Target, the chromophore lyase CpcT/CpeT of Paulinella chromatophora: MSASLSQLVHQLSARFNNQQQAFDNPPLYAHIVVNCRPLVHLLPGSLLIEQSYAMDPLKPYRIRVLRAQTRDEKLIIFSYSLSDEQKYWGSVYEPERMLKIEEKDLQAIEGCNYIVRKKNSNFIGEVEPGCRCLVDRKGVTTYIVSKFELTNKGEMRTLDRGHNPVTHEQLWGSLGGVFEFNRTTDFSKEIPYDWIEEWKK

Starting binder, an antibody Fv: VH: QVQLVQSGSELKKPGASVKVSCKASGYTFTSYDMNWVRQAPGQGLEWMGWINPRTGDTTYAQGFTGRFVFSLDTSVSTAYLQISSLKAEDTAVYYCAREFWSDYEDFDYWGQGTLVTVSS VL: DIQLTQSPSFLSASVGDRVTITCRASQGIDYYLAWYQQKPGKAPKLLIYDASTLQSGVPSRFSGSGSGTEFTLTISSLQPEDFATYYCQQYNNWPTFGGGTKVEIK

Predicted structure:
Amino acid sequence: MSASLSQLVHQLSARFNNQQQAFDNPPLYAHIVVNCRPLVHLLPGSLLIEQSYAMDPLKPYRIRVLRAQTRDEKLIIFSYSLSDEQKYWGSVYEPERMLKIEEKDLQAIEGCNYIVRKKNSNFIGEVEPGCRCLVDRKGVTTYIVSKFELTNKGEMRTLDRGHNPVTHEQLWGSLGGVFEFNRTTDFSKEIPYDWIEEWKK
Amino acid sequence: QVQLVQSGSELKKPGASVKVSCKASGYTFTSYDMNWVRQAPGQGLEWMGWINPRTGDTTYAQGFTGRFVFSLDTSVSTAYLQISSLKAEDTAVYYCAREFWSDYEDFDYWGQGTLVTVSS
Amino acid sequence: DIQLTQSPSFLSASVGDRVTITCRASQGIDYYLAWYQQKPGKAPKLLIYDASTLQSGVPSRFSGSGSGTEFTLTISSLQPEDFATYYCQQYNNWPTFGGGTKVEIK
Repeated sequence: MSASLSQLVHQLSARFNNQQQAFDNPPLYAHIVVNCRPLVHLLPGSLLIEQSYAMDPLKPYRIRVLRAQTRDEKLIIFSYSLSDEQKYWGSVYEPERMLKIEEKDLQAIEGCNYIVRKKNSNFIGEVEPGCRCLVDRKGVTTYIVSKFELTNKGEMRTLDRGHNPVTHEQLWGSLGGVFEFNRTTDFSKEIPYDWIEEWKK
Repeated sequence: QVQLVQSGSELKKPGASVKVSCKASGYTFTSYDMNWVRQAPGQGLEWMGWINPRTGDTTYAQGFTGRFVFSLDTSVSTAYLQISSLKAEDTAVYYCAREFWSDYEDFDYWGQGTLVTVSS
Repeated sequence: DIQLTQSPSFLSASVGDRVTITCRASQGIDYYLAWYQQKPGKAPKLLIYDASTLQSGVPSRFSGSGSGTEFTLTISSLQPEDFATYYCQQYNNWPTFGGGTKVEIK
């Protein structure tokens, strides 16, 4: 299990881009950049994630802190919001600004954790069940259905949908396909050796 | 809208072959695995296996590793089930079904089913 | 293979009744369980996945619960259109289906 946790954090620690998909399929897929980078000064497994449109990379539409851990023999990615999100926009490009994020700035987001399973050499993550991950989007409160796959070749596939909490109707997100990202920058060498030793028990 | 449209019913004699088609529309065909499910008359549902439309890789459930062959034509977003050396016990409705996510095997969209009847 | 046992096999109820169907797994499957509704001559329709998550477009009178080896599907107020056979299906490993529960409305 500790080897799988290390692999998961290594594979998450990257910049991902769906440029091929976006350029091959206009206007079906927005051109997205996902940056996921170790917060080396925080608890083991902590990552800053910024999701942005490629044409506006310093104004992410989502910024979160993730923390990958093993709990009860399961891989879990805990989700945290930042107390002042806009203050930290673009920090994923500036390591000195990332160092200013402190544990006290993190607020756990109930119901928004990912349960991760390893299937063959791939990781599959899904927001925990219960329809409890609530977000506001375009003025409407929705619960999120969110899934991702990480391959050992550095690919990432994601699906995100928002649903009405009462009717369960899908109100936004993917209709016919998944976002398909390639790894464009590797941040895995930034993972502290101390984290790897901590996971070995 | 996601749709899976299957070919029409078939009446066959024992020893013959049949090829059932499942044409997909409304989604990216190569993003989701295609599954086949059998339902004999008056019986429950039985998973037969799956095919990965990105790679062509197949997995067959126990009991389906011989006469049953899954294939694809990605240029027309179509999956196929071929059954050779048909037996009377192959009489069933055969469904294609899309996985909700390619590494989870819950099935969010199903074809209408194809009845294959094998009688002498 | 993971076997799923549904109970009851048959169920007769009146419109407005609360209906509960049970699915038991032969080994732990965490929450990797789906429920399907199948009407005569039609393909199965996904109702619930991940034990408790309602599929888009499914009426809220349907709900699911359970984890591990014991799961239930509940219809809080049975409607005439709910006459069908209901199947559970696990996907913790190679998919297997329960034997089905036929619901008849009186």

The target site lies across several strands and their neighbouring loops. It mixes charged side chains, including Arg117, Lys119, Glu126, Lys147, Glu149 and Arg157, with nonpolar ones such as Ile124, Pro129, Leu159 and Val178. Numbering runs sequentially along each chain rather than following an antibody scheme.

All structures here are modeled, so every effect on binding is a prediction, not a measurement. The starting binder, which cannot be placed reliably on the target, is the first running best.

## Variant 1

The edits are light-chain D50H+L54Q, both in CDR-L2, where the original contacts are unknown. The result is likely a poorer binder than the running best, though the call is uncertain. It also lacks a reliable pose, so contacts offer no explanation, and the edits are dropped.

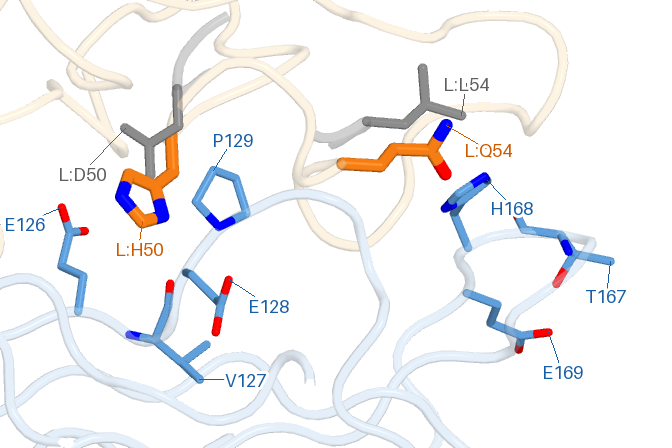
Light-chain D50H+L54Q near target Glu126, Pro129 and His168, with old side chains gray, new ones orange and target residues blue. In every panel, a dashed line is a polar contact in that particular model; the text counts only contacts that most of the models share.

## Variant 2

Heavy-chain D103G + light-chain D50Y replaces two aspartates whose contacts are likewise unknown. The predicted grip on the target tightens greatly.

Light-chain Tyr50 lies against target Glu126, Glu128 and Pro129 and hydrogen-bonds to the Val127 backbone. A neutral ring plausibly suits this acidic stretch better than a carboxylate. Heavy-chain Gly103 makes no lasting contact but may help CDR-H3 bend, so the credit cannot be divided. Both edits carry forward.

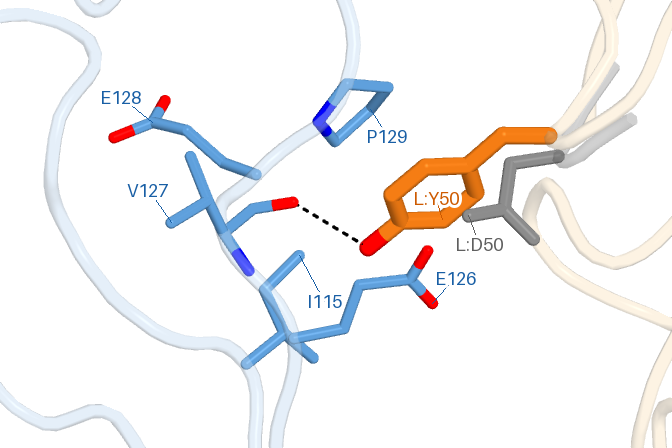
Light-chain D50Y beside target Glu126, Val127, Glu128 and Pro129.

## Variant 3

Next is heavy-chain S31Y+Y104W + light-chain T53M. Heavy-chain Ser31 contacts target Arg157, Val178 and Glu180, heavy-chain Tyr104 meets target Arg117, Lys119 and Ile124, and light-chain Thr53 rests on target Cys131. Carrying these edits, the binder forms a modeled interaction far weaker than that of the running best.

The pose shifts. Although the methionine finds extra packing, heavy-chain Tyr31 only grazes the target, and heavy-chain Phe100 loses its packing against target Lys147 and Arg157. The combined bulk may displace the binder. The edits are dropped.

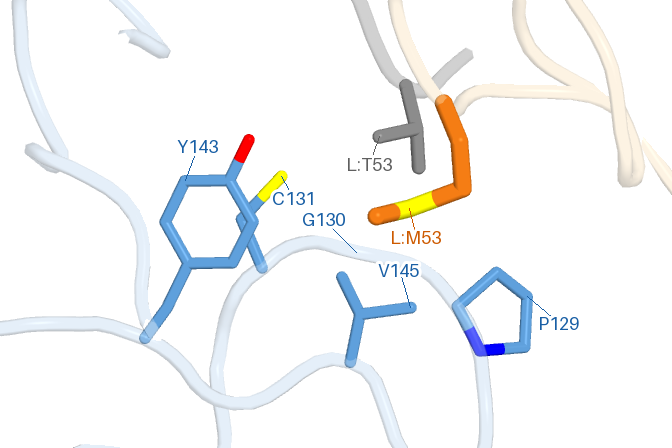
Light-chain T53M near target Pro129, Cys131 and Tyr143.

## Variant 4

This variant carries heavy-chain F100W+W101F + light-chain T53N. Heavy-chain Phe100 sits against target Lys147, Arg157, Leu159 and Val178, while heavy-chain Trp101 spans target Ile124 to Glu126, Lys147 and Glu149. The threonine touches target Cys131. With these edits, the binder is predicted to hold the target less firmly.

Heavy-chain Trp100 retains only target Lys147 and Leu159, heavy-chain Phe101 moves to target Phe148 and Arg157, and the asparagine makes only glancing contact. Poorer packing may be responsible, and the running best stands.

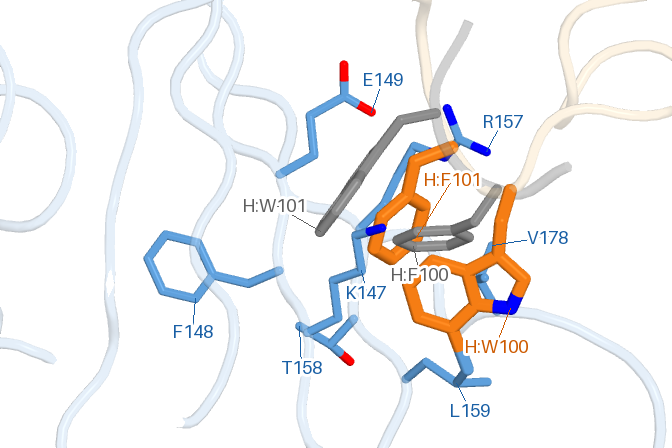
Heavy-chain F100W+W101F among target Lys147, Phe148, Arg157 and Leu159.

## Variant 5

Heavy-chain F100W+W101F + light-chain Y50H repeats the aromatic swap and replaces the tyrosine lying along target Glu126 to Pro129. For this variant, the interface is computed to bind far worse.

Light-chain His50 hydrogen-bonds to target Glu126 but gives up the Val127 backbone bond and Glu128 packing. The steeper fall than in variant 4 suggests that the tyrosine matters, although the two also differ at light-chain position 53. Nothing is kept.

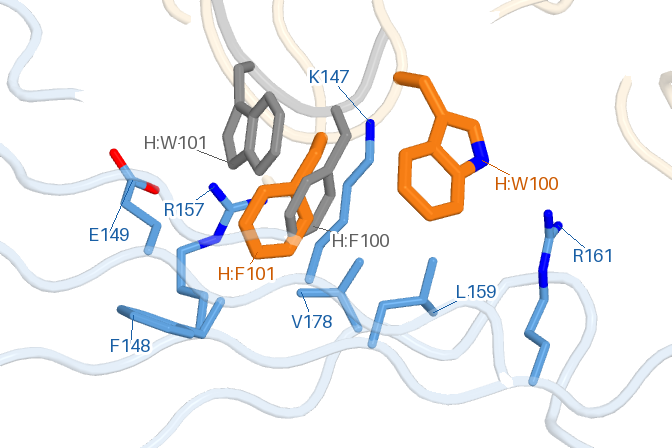
Heavy-chain F100W+W101F near target Lys147, Glu149, Arg157 and Leu159.

## Variant 6

Light-chain Y50D+T53Y changes the same tyrosine, along with the threonine on target Cys131. This is likely a much poorer binder than the running best.

No reliable pose remains, even with heavy-chain Gly103 present. Returning an aspartate to the target's glutamates may cause repulsion, and a tyrosine three positions along does not compensate. Both edits are discarded.

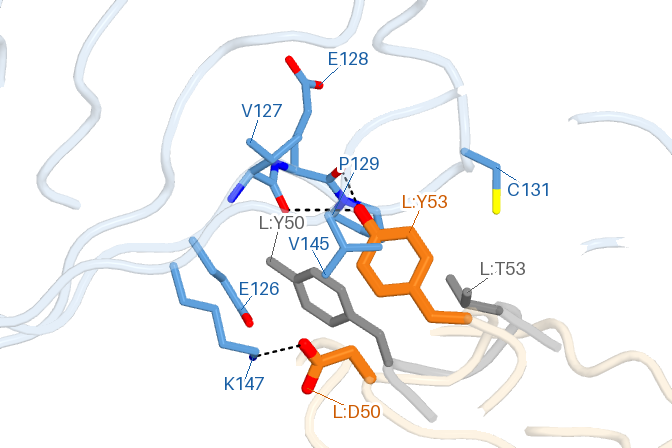
Light-chain Y50D+T53Y with target Glu126, Glu128, Pro129 and Cys131.

## Variant 7

The binder is altered by heavy-chain E99G+F100W+W101S. Its Glu99 has no stable target contact, while both old rings meet target Lys147 and its neighbours. The modeled grip tightens slightly.

Heavy-chain Trp100 now contacts target Lys147, Phe148, Glu149 and Leu159, and heavy-chain Ser101 only brushes the surface. The same tryptophan appears in variants 4 and 5, so smaller neighbours may help accommodate it here. All three edits enter the running best.

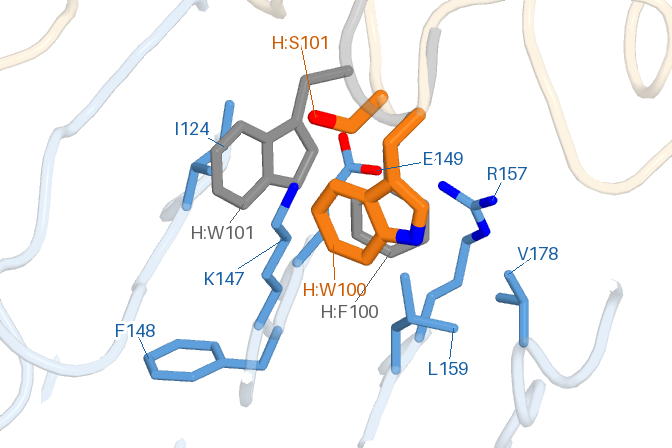
Heavy-chain F100W+W101S near target Ile124, Lys147, Phe148 and Glu149.

## Variant 8

The edits are heavy-chain T28D + light-chain Y32D+S56K. Heavy-chain Thr28 hydrogen-bonds to target Tyr29, light-chain Tyr32 both packs against and hydrogen-bonds to target Arg117, and light-chain Ser56 skims the target's His168 loop. The resulting interaction is expected to be far weaker than that of the running best.

The binder can no longer be placed reliably. Losing the ring on target Arg117 is one possible cause, but there are no contacts to confirm it. The edits are dropped.

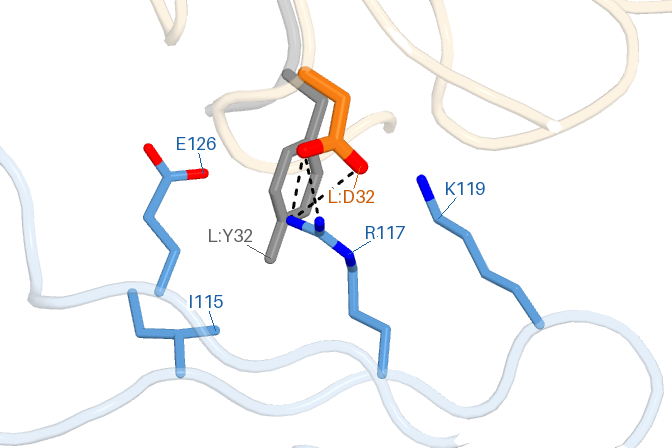
Light-chain Y32D near target Arg117, Lys119 and Glu126.

## Variant 9

Heavy-chain S101F+S102G+D106E changes three CDR-H3 residues. Of these, Ser102 hydrogen-bonds to target Glu149, and the others hardly reach the target. With these edits, the binder is predicted to hold about as firmly as before.

Heavy-chain Phe101 packs broadly, including against target Lys147, Arg157 and Val178. However, the bond to target Glu149 disappears, as does one from heavy-chain Ser31 to target Arg157. Gains and losses may cancel, and the running best is unchanged.

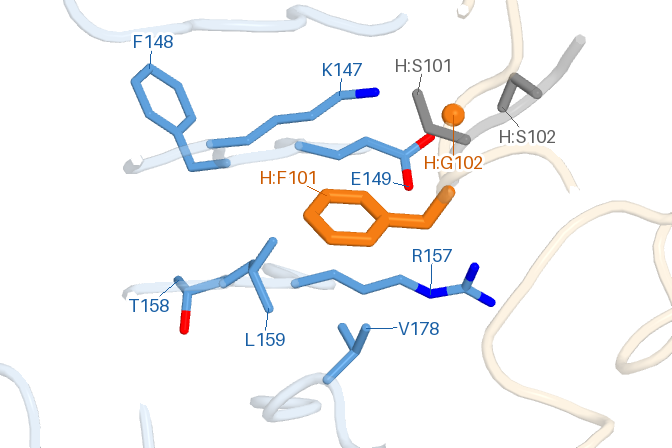
Heavy-chain S101F+S102G among target Lys147, Glu149, Arg157 and Val178.

## Variant 10

Heavy-chain Y104M + light-chain Y32D+Y50K+S56Y replaces the tyrosines on target Arg117, Lys119 and Glu126 to Pro129, plus the serine near target His168. For this variant, the modeled interface binds far worse.

The pose shifts and salt bridges form, joining light-chain Asp32 to target Arg117 and light-chain Lys50 to target Glu126. Yet that aspartate also lies near target Glu126, and heavy-chain Arg98 approaches target Arg161. On a surface of mixed charge, new ion pairs can bring repulsion with them, and they seem a poor trade for aromatic packing. None of the edits is kept.

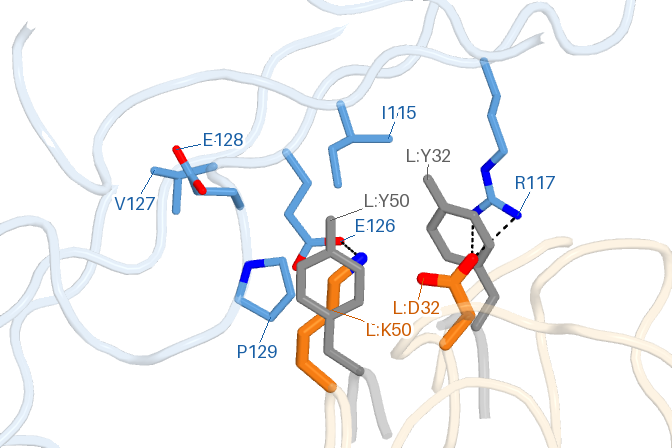
Light-chain Y32D+Y50K beside target Arg117, Glu126 and Pro129.

## Variant 11

Here the edits are heavy-chain W100F+S101Y+S102A+D106E. The tryptophan covers target Lys147 to Glu149 and Leu159, heavy-chain Ser102 bonds to target Glu149, and the other two make only slight contact. The result is likely a better binder than the running best.

Heavy-chain Phe100 regains target Arg157 and Val178. Heavy-chain Tyr101 rests on target Ile124 and Glu149 and hydrogen-bonds to Asn122 and the Lys119 backbone. Heavy-chain Glu106 forms a salt bridge with target Lys147, while the alanine has no steady partner. The same glutamate makes no bridge in variant 9, so the benefit probably depends on the loop as a whole. All four edits carry forward.

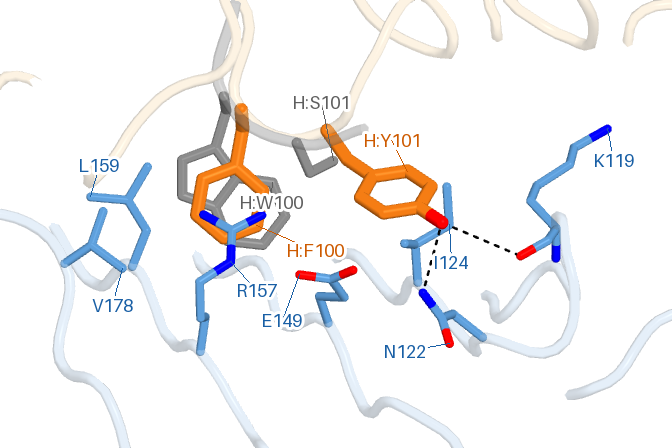
Heavy-chain W100F+S101Y with target Lys119, Asn122, Ile124 and Arg157.

## Variant 12

In heavy-chain R54Y+A102S + light-chain W94E, only the arginine starts in steady contact, lying against target Arg157 despite their like charges. The predicted grip loosens.

Heavy-chain Tyr54 scarcely reaches the target, and heavy-chain Tyr101 trades its hydrogen bonds for one to the target's Gly125 backbone. Heavy-chain Asp33 gains a salt bridge with target Arg157, so the charge pairing actually looks better, and the contacts do not clearly explain the loss. The edits are dropped.

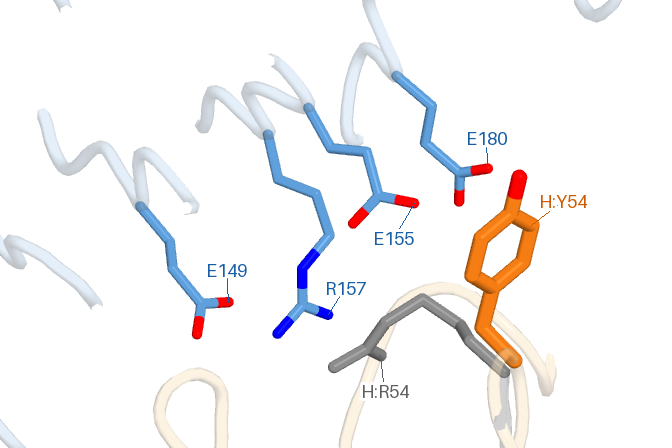
Heavy-chain R54Y near target Glu155, Arg157 and Glu180.

## Variant 13

Heavy-chain A102S+Y109S changes two residues without stable target contacts. Carrying them, the binder forms a computed interaction that roughly matches that of the running best.

Neither serine engages the target. Heavy-chain Tyr101 again switches to target Gly125, suggesting that this switch alone does not account for variant 12. The running best stays.

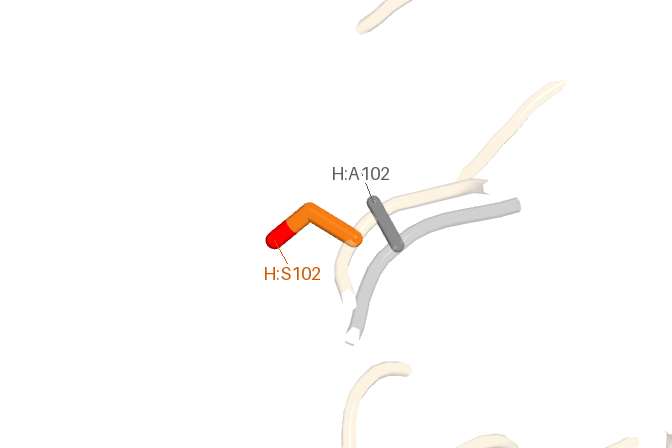
Heavy-chain A102S, with no target residue close enough to draw.

## Variant 14

Heavy-chain A102G + light-chain W94H also replaces residues with no lasting hold on the target. With these edits, the binder is expected to hold about as firmly as the running best.

Neither new residue makes steady contact, which probably explains the tolerance. The edits are not adopted.

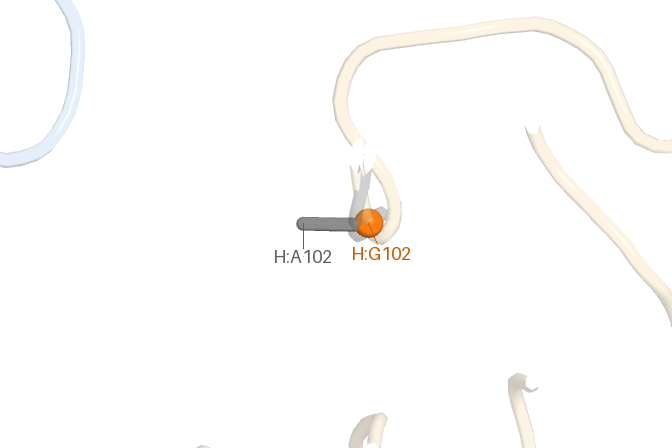
Heavy-chain A102G, with no target residue within drawing range.

## What the predictions favor

The overall best is variant 11, predicted to bind far better than the start. It differs from the start by heavy-chain E99G+W101Y+S102A+D103G+D106E + light-chain D50Y.

Its sequence: VH: QVQLVQSGSELKKPGASVKVSCKASGYTFTSYDMNWVRQAPGQGLEWMGWINPRTGDTTYAQGFTGRFVFSLDTSVSTAYLQISSLKAEDTAVYYCARGFYAGYEEFDYWGQGTLVTVSS VL: DIQLTQSPSFLSASVGDRVTITCRASQGIDYYLAWYQQKPGKAPKLLIYYASTLQSGVPSRFSGSGSGTEFTLTISSLQPEDFATYYCQQYNNWPTFGGGTKVEIK

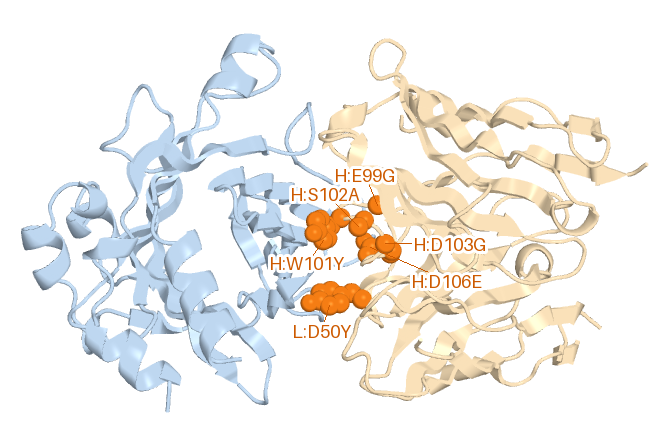
The final complex, with the target pale blue, the binder pale orange and side chains that differ from the start as orange spheres.

The predictions favor aromatic rings laid against this target's charged side chains. Light-chain Tyr50 covers target Glu126 to Pro129, light-chain Tyr32 meets target Arg117, and heavy-chain Tyr104 rests on target Lys119. In CDR-H3, the favored combination places heavy-chain Phe100 among target Lys147, Arg157, Leu159 and Val178, with heavy-chain Tyr101 adding packing and hydrogen bonds.

Small residues accompany these rings: glycine at heavy-chain 99 and 103, and alanine, serine or glycine at 102. Heavy-chain Glu105 and Glu106 pair with target Lys147, while compact polar residues at heavy-chain 28 and 31 and light-chain 53 line the edges.

Because every variant combines edits, these preferences are inferences. The models argue against replacing the light-chain tyrosines at 32 and 50 with charged residues, adding bulk at several contact positions at once, or assuming that a new salt bridge means tighter binding.